Editing a minibinder against a DUF1579 family protein

The target is a DUF1579 family protein from the FCB group: MESDLNAAQPPRPGPEHAALAPFIGRWRTSGQVLASGSAPALEIAGVDEYEWLPGGFFLLHRVDVRIGGEPARALEIIGWDAGRGTYFMRSFDDQGNAGEMQARVHADGTWRFAGDTERFTGVFSDGGDTLTGRWERREGDEWLPWMDVHLTKGDG

The starting binder: MVFEFSMSASERETYRIILRNGEGTGTIYFRIIRRRRRDDDDDDDEEEEEEEDIRLPDNEESFDRIVNVASKYFPGMSILFRAYLRALLEA

Co-folded model of the target and the binder:
Amino acid sequence: MESDLNAAQPPRPGPEHAALAPFIGRWRTSGQVLASGSAPALEIAGVDEYEWLPGGFFLLHRVDVRIGGEPARALEIIGWDAGRGTYFMRSFDDQGNAGEMQARVHADGTWRFAGDTERFTGVFSDGGDTLTGRWERREGDEWLPWMDVHLTKGDG
Amino acid sequence: MVFEFSMSASERETYRIILRNGEGTGTIYFRIIRRRRRDDDDDDDEEEEEEEDIRLPDNEESFDRIVNVASKYFPGMSILFRAYLRALLEA
Repeated sequence: MESDLNAAQPPRPGPEHAALAPFIGRWRTSGQVLASGSAPALEIAGVDEYEWLPGGFFLLHRVDVRIGGEPARALEIIGWDAGRGTYFMRSFDDQGNAGEMQARVHADGTWRFAGDTERFTGVFSDGGDTLTGRWERREGDEWLPWMDVHLTKGDG
Repeated sequence: MVFEFSMSASERETYRIILRNGEGTGTIYFRIIRRRRRDDDDDDDEEEEEEEDIRLPDNEESFDRIVNVASKYFPGMSILFRAYLRALLEA
């Protein structure tokens, strides 16, 4: 008979939580908001940092970038929603706004984060030292490229 | 100088935002044009169009106000969108 200690083990992160590990680290972010109509292209630059919260179930993502020189700073929590069978991301910014996206990782390793009107597709490369992604925005019934980003691991 | 772009706030609502720098007049023009289709009737024979047009002094308080007003139309947007709007105003 197995001991009562085996039956009372605390919950531990599973494979779905472990799949978030590639994000961990401090990334130098570069990229561009694409020109669209009369709106100009703008530079994206800054830092994205992901770390585990205690317990290993959730990522804390710190966004600290500039778009055309204007700061964008936020905290995001990423986790696994076993009930839905999807990942979630919840965001909190310095203006009192909160947001949410659902996310999935596909069999080929591609990550997709999606809300109602914007979505992000990202792929790790270079042995996990690069994350390349594209933000899209919805316009009517179409999804249009909006922002391209490249994150490289390290303090820069 | 005039900046203009459109973006959906939902499946049924699209906003066209027009920003016009007064170029030495000390004024910013900010216009939002909302197009909405009925979301409880997939046969969209009707589109509603609303317009809000604001003239403001060309200063930081006005930039903050424009960003706050626009953010109401895109409540689910990331902070990247707010930074984007402000960057357009500063351009």

Every structure here, and every rise, fall or tie in affinity, is a computed estimate rather than a measurement.

Mutant 1. We begin with three binder edits: Met77→Tyr, Leu80→Glu and Arg86→Met. Met77 rests against the target's Glu118 and Trp146, Leu80 sits among its Ile67, Trp135 and Met147, and Arg86 forms a salt bridge with its Glu70. With these edits, predicted affinity decreases, so the starting design remains the incumbent, our best so far. No reliable bound structure emerges. Putting a carboxylate among hydrophobic side chains and giving up a salt bridge could both be costly, but we cannot separate the edits.

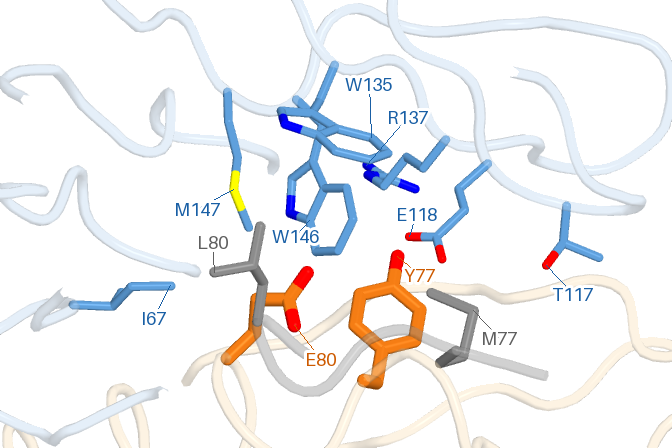
Leu80→Glu and Met77→Tyr, overlaid on the earlier pose near target Ile67, Trp135, Trp146 and Met147, with old side chains gray, new ones orange and target residues blue. In every panel, a dashed line is a polar contact in that particular model; the description keeps to bonds found in a majority of the models.

Mutant 2. Now take Phe5→Trp, Met77→Phe and Leu80→Lys. Phe5, in the binder's first strand, has no steady partner, while Met77 and Leu80 make the contacts we just saw. Predicted affinity worsens, and the incumbent stays. Again the model cannot place the binder with confidence. The hydrophobic patch around binder position 80 may dislike either charge, although both mutants also put a large aromatic ring at position 77.

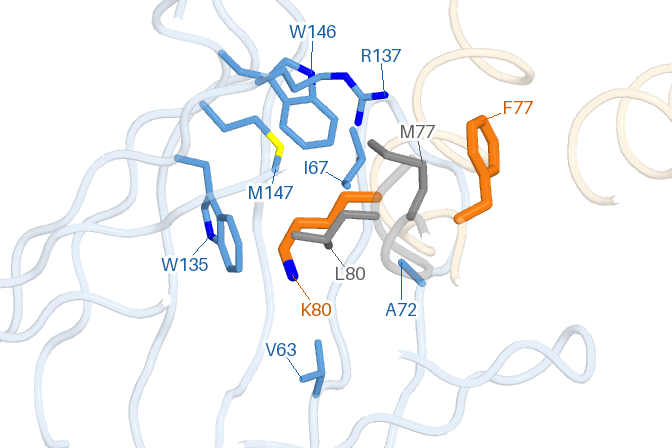
Leu80→Lys and Met77→Phe, with target Ile67, Trp135, Trp146 and Met147.

Mutant 3. The edit is Ser6→Trp, in the first strand. The serine hydrogen-bonds through its backbone to target Arg137 and lies against target Glu139. If this edit goes ahead, the incumbent is expected to be roughly matched, so we keep the serine. The tryptophan leans on both target residues and hydrogen-bonds to Glu139, but the backbone bond is gone. The pose shifts, bringing new contacts that include a salt bridge from binder Arg82 to target Glu70. There seems to be room for bulk here, with gains and losses cancelling.

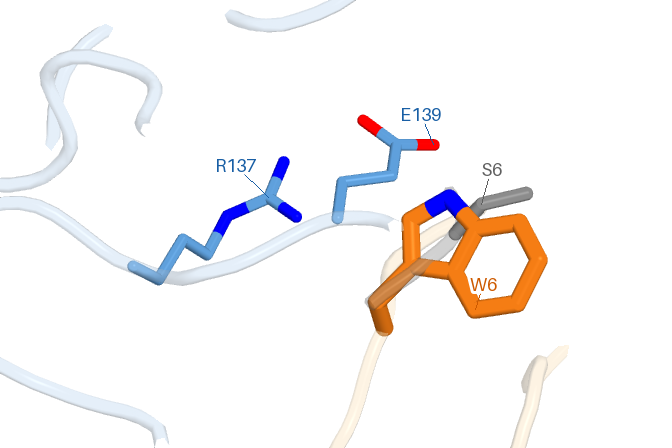
Ser6→Trp beside target Arg137 and Glu139.

Mutant 4. Here we have Val2→Glu, Phe3→Tyr and Met77→His. Val2 only grazes target Ser38, Phe3 lies on target Pro40, and the loop residue Met77 touches target Glu118 and Trp146. This mutant versus the incumbent: stronger, by prediction, and all three edits carry forward. Glu2 makes a backbone hydrogen bond to Ser38, and Tyr3 covers target Ala39 as well as Pro40. His77 keeps the tryptophan contact and hydrogen-bonds to Glu118, which suggests that a small polar ring suits this partly acidic, partly aromatic spot. The pose also moves, pairing binder Arg82 with target Glu70, so no single edit earns the credit.

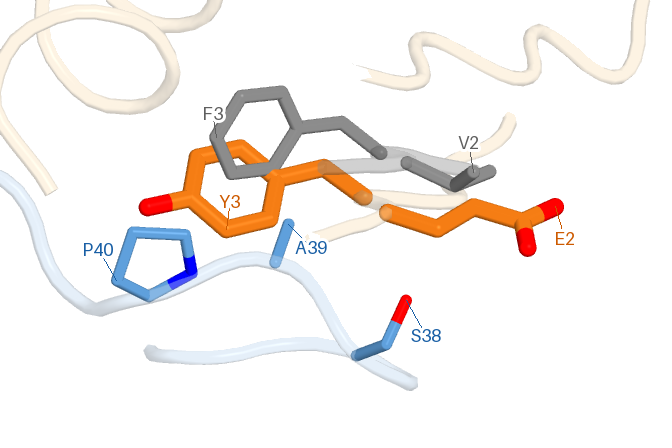
Phe3→Tyr and Val2→Glu along target Ser38, Ala39 and Pro40.

Mutant 5. Consider Glu11→Arg, in the loop after the binder's first strand. The glutamate touches target Arg138 but also sits near the like charge of target Asp116. Relative to the incumbent, the edit is predicted to favor complex formation, and we adopt it. Arg11 forms a salt bridge with Asp116. Turning repulsion into attraction probably explains the gain, even though the arginine now neighbors the positive Arg138 and binder Phe5 and His77 lose contacts.

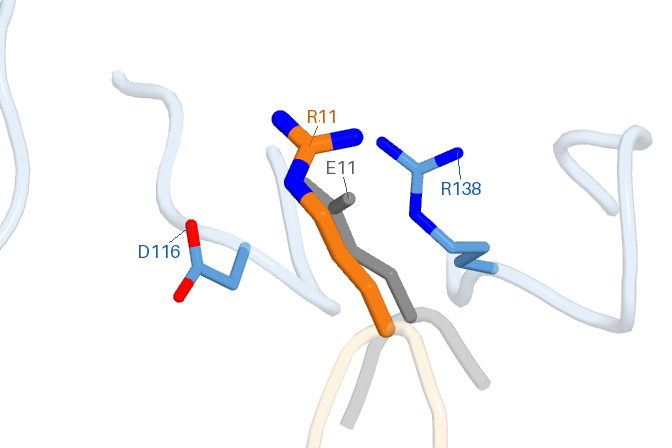
Glu11→Arg with target Asp116 and Arg138.

Mutant 6. We move to the binder's second helix for Arg82→Leu. The arginine lies against target Glu70 and forms a salt bridge with it. With leucine here, predicted affinity falls sharply, and Arg82 stays. The model finds no convincing pose. Because this is a lone edit, the loss belongs to position 82, and the likely reason is that a shorter, nonpolar side chain offers nothing to the target's carboxylate.

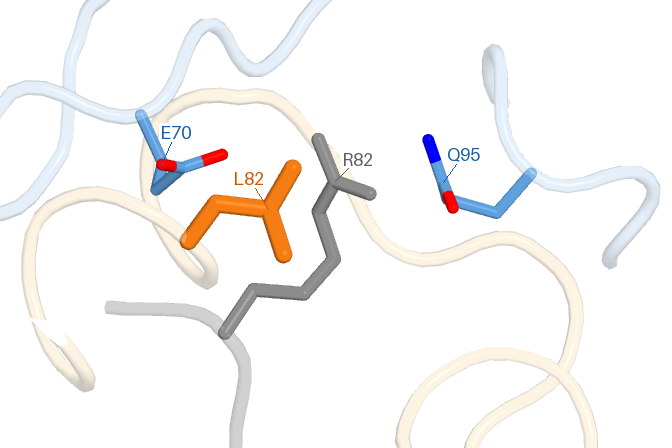
Arg82→Leu, overlaid on the earlier pose beside target Glu70 and Gln95.

Mutant 7. These edits exchange one hydrophobic residue for another: Met7→Leu, Ile79→Val and Leu80→Ile. In the incumbent, Met7 brushes target Arg137, Ile79 contacts target Ile67, Ala72 and Gln95, and Leu80 rests on target Trp146. Predicted affinity improves, and the trio joins the incumbent. Leu7 has no steady partner, Val79 lies against target Ile67, Glu70 and Ala72, and Ile80 lightly touches target Leu42, Trp146 and Met147. Elsewhere, binder Phe5 regains target Ala39, and binder His77 recovers Glu118 and Trp146. The edited residues hardly pack more, so the benefit may come from how the whole binder settles.

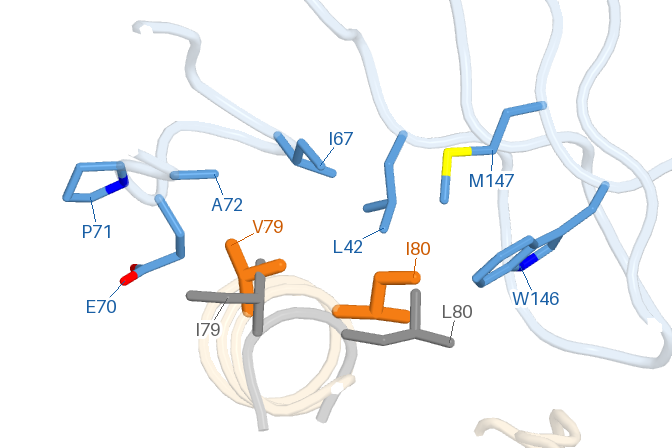
Ile79→Val and Leu80→Ile among target Leu42, Ile67, Glu70, Ala72, Trp146 and Met147.

Mutant 8. The edit is Asn68→Ala, in the binder's first helix, where the asparagine has no lasting contact with the target. If it goes ahead, the incumbent is expected to be the better binder, so Asn68 stays. The alanine does not reach the target either, but binder Ser78 loses a hydrogen bond to target Gln95. Any effect is presumably indirect, and the contacts do not show how it arises.

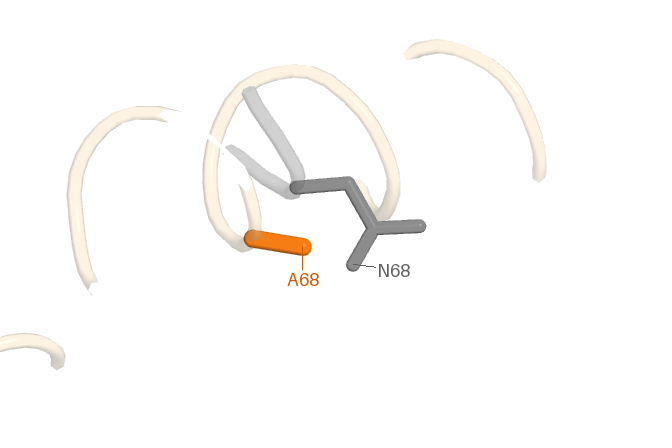
Asn68→Ala, with no target residue close enough to draw.

Mutant 9. Back in the first strand, we try Glu4→Asp. The glutamate uses its backbone to hydrogen-bond with target Ser38. Aspartate versus the incumbent: weaker in the prediction, so we leave it behind. The backbone bond survives, and binder Ala83 picks up target Gly68. However, binder Arg11 loses its salt bridge to target Asp116, and binder Pro75 its backbone bond to target Asn97. Aspartate generally suits strands less well than glutamate, which might disturb how the binder sits.

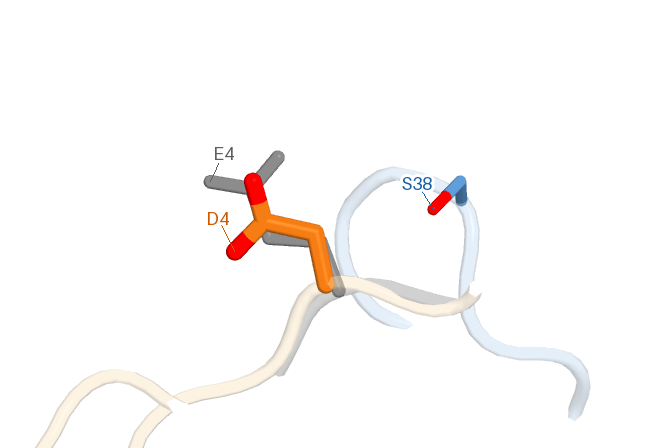
Glu4→Asp next to target Ser38.

Mutant 10. This one combines Glu4→Asp with Ser10→Ala and Gly22→Asp. Glu4 has its backbone bond to target Ser38, Ser10 skims target Thr117, and Gly22 is in a loop with no steady target contact. Relative to the incumbent, the set is predicted to disfavor complex formation, and none of it is kept. The three positions contact the target much as before. Binder Ala83 again gains target Gly68, while binder Pro75 and Arg82 lose hydrogen bonds to target Asn97 and the backbone of target Pro71. Asp4 was unfavorable alone, so it may be enough to explain this result.

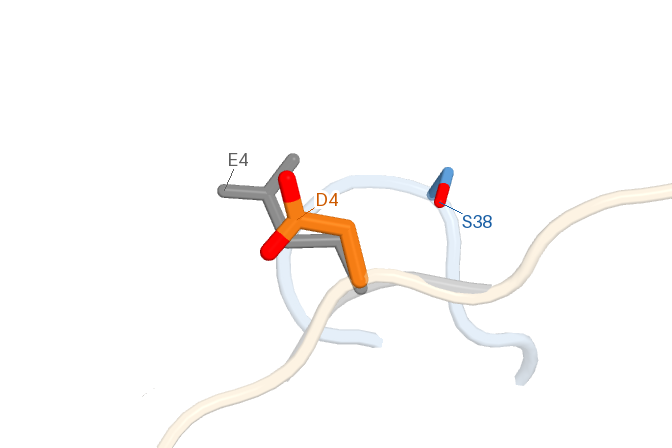
Glu4→Asp, shown with target Ser38.

Mutant 11. Look at Gly76→Lys, in the loop leading into the binder's second helix. The glycine makes only glancing contact with target Asn97. With lysine here, predicted affinity stays about where it was, and the incumbent is unchanged. Lys76 forms a salt bridge with target Glu118, and binder Ala83 touches target Gly68, but the bridge from binder Arg11 to target Asp116 disappears. One ion pair may simply be traded for another.

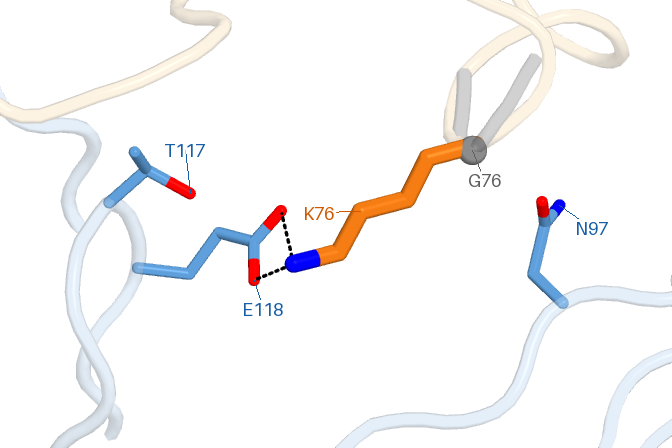
Gly76→Lys near target Asn97, Thr117 and Glu118.

Mutant 12. The edits are Glu4→Tyr, Ser8→Tyr and Ala83→Trp. Glu4 bonds to target Ser38, Ser8 touches target Thr117 and hydrogen-bonds to the backbone of target Arg138, and Ala83 fits against target Leu42 and Glu70. Predicted affinity worsens greatly, and all three are dropped. There is no trustworthy pose to inspect. Large rings replacing the small Ser8 and Ala83 could crowd the interface, though we cannot assign the damage to any one edit.

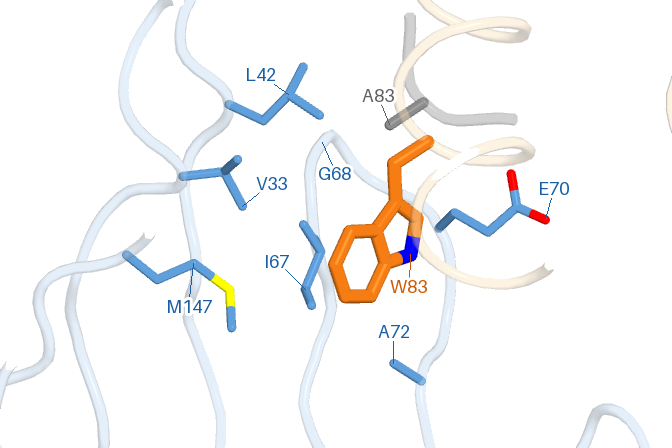
Ala83→Trp among target Val33, Leu42, Ile67, Gly68 and Glu70.

Mutant 13. Now we have Tyr3→His, Arg11→Tyr and Ile80→Val. Tyr3 covers target Ala39 and Pro40, Arg11 pairs with target Asp116, and Ile80 lightly meets target Leu42, Trp146 and Met147. If these edits go ahead, the incumbent is expected to be much the better binder, so it stays. The bound arrangement is too uncertain to read. Losing a positive charge while shrinking two packing residues is a plausible cause, but their shares are unknown.

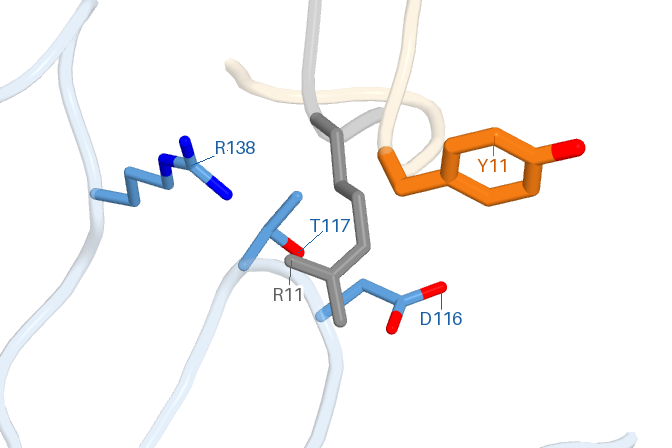
Arg11→Tyr near target Asp116, Thr117 and Arg138.

Mutant 14. The edit is Phe63→Lys, in the binder's first helix, where the ring just reaches target Glu70. Lysine versus the incumbent: computed to be weaker, and Phe63 remains. Lys63 finds no steady partner, despite that nearby acid. Contacts reshuffle: binder Ser6 gains a backbone bond to target Arg137, for instance, while binder Pro75 and Arg82 lose their bonds to target Asn97 and Pro71. The phenylalanine may help support the binder's own fold.

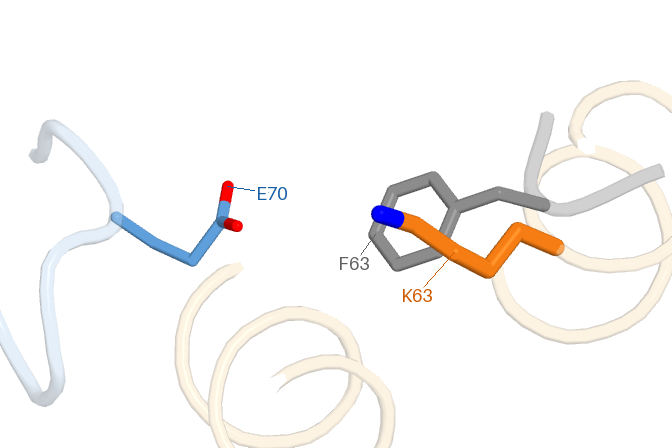
Phe63→Lys with target Glu70.

Mutant 15. Take Asp58→Ala, in a binder loop that makes no steady target contact at this position. Relative to the incumbent, the edit is predicted to favor complex formation, and we keep it. Ala58 also stays off the target. Yet binder Phe5 gains target Ser36, and binder Ser6 hydrogen-bonds to target Arg137 and Glu139. Meanwhile, binder Ser8 leaves target Thr117, and binder Arg11 leaves target Asp116. Removing a negative charge may help against an acidic target, but the contacts give no direct explanation.

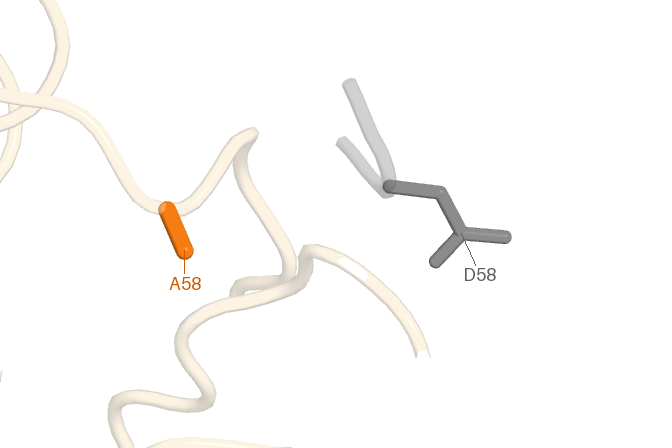
Asp58→Ala, with the earlier binder overlaid on the new pose and no target residue close enough to draw.

Mutant 15 is the best design overall, with a confidently modelled interface and predicted binding far stronger than at the start. It carries Val2→Glu, Phe3→Tyr, Met7→Leu, Glu11→Arg, Asp58→Ala, Met77→His, Ile79→Val and Leu80→Ile.

Its sequence: MEYEFSLSASRRETYRIILRNGEGTGTIYFRIIRRRRRDDDDDDDEEEEEEEDIRLPANEESFDRIVNVASKYFPGHSVIFRAYLRALLEA

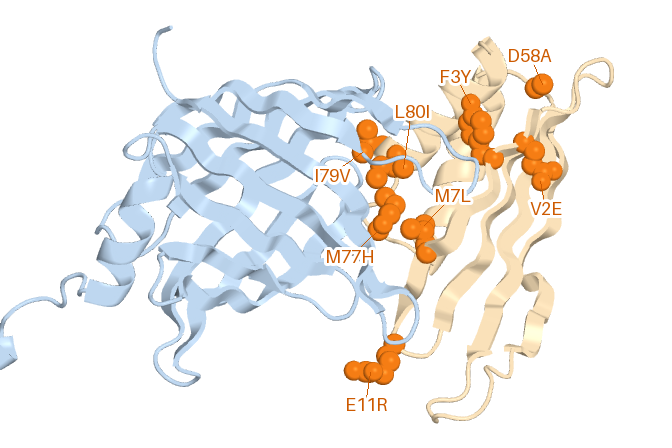
The final complex, with the target pale blue, the binder pale orange and the side chains that differ from the start as orange spheres.

So what does this target want? The predictions favor a binder that engages it with both a strand and a helix. Along the strand, binder Glu2 and Glu4 make backbone bonds to target Ser38, and the rings of Tyr3 and Phe5 cover target Ser36, Ala39 and Pro40. Binder Ser6 and Ser8 supply hydrogen bonds to target Arg137 through Glu139. Just beyond, position 11 does better with arginine than glutamate, although its salt-bridge partner changes from target Asp116 to Asp141 in the final model.

At the helix, the predictions favor modest hydrophobic side chains: binder Val79 on target Ile67 and Ala72, Ile80 on target Val33 and Trp146, and Ala83 on target Leu42 and Gly68. Binder His77 also rests on target Trp146, and Tyr84 on target Ala39, Pro40 and Leu42. Binder Arg82 and Arg86 both meet target Glu70, with Arg86 making the final salt bridge and Arg82 having the clearest support from a single edit.

The predictions argue against leucine at binder position 82, aspartate at 4, lysine at 63 and alanine at 68. More tentatively, since these edits came in groups, they discourage charge at 80 and bulky rings at 8, 77 and 83.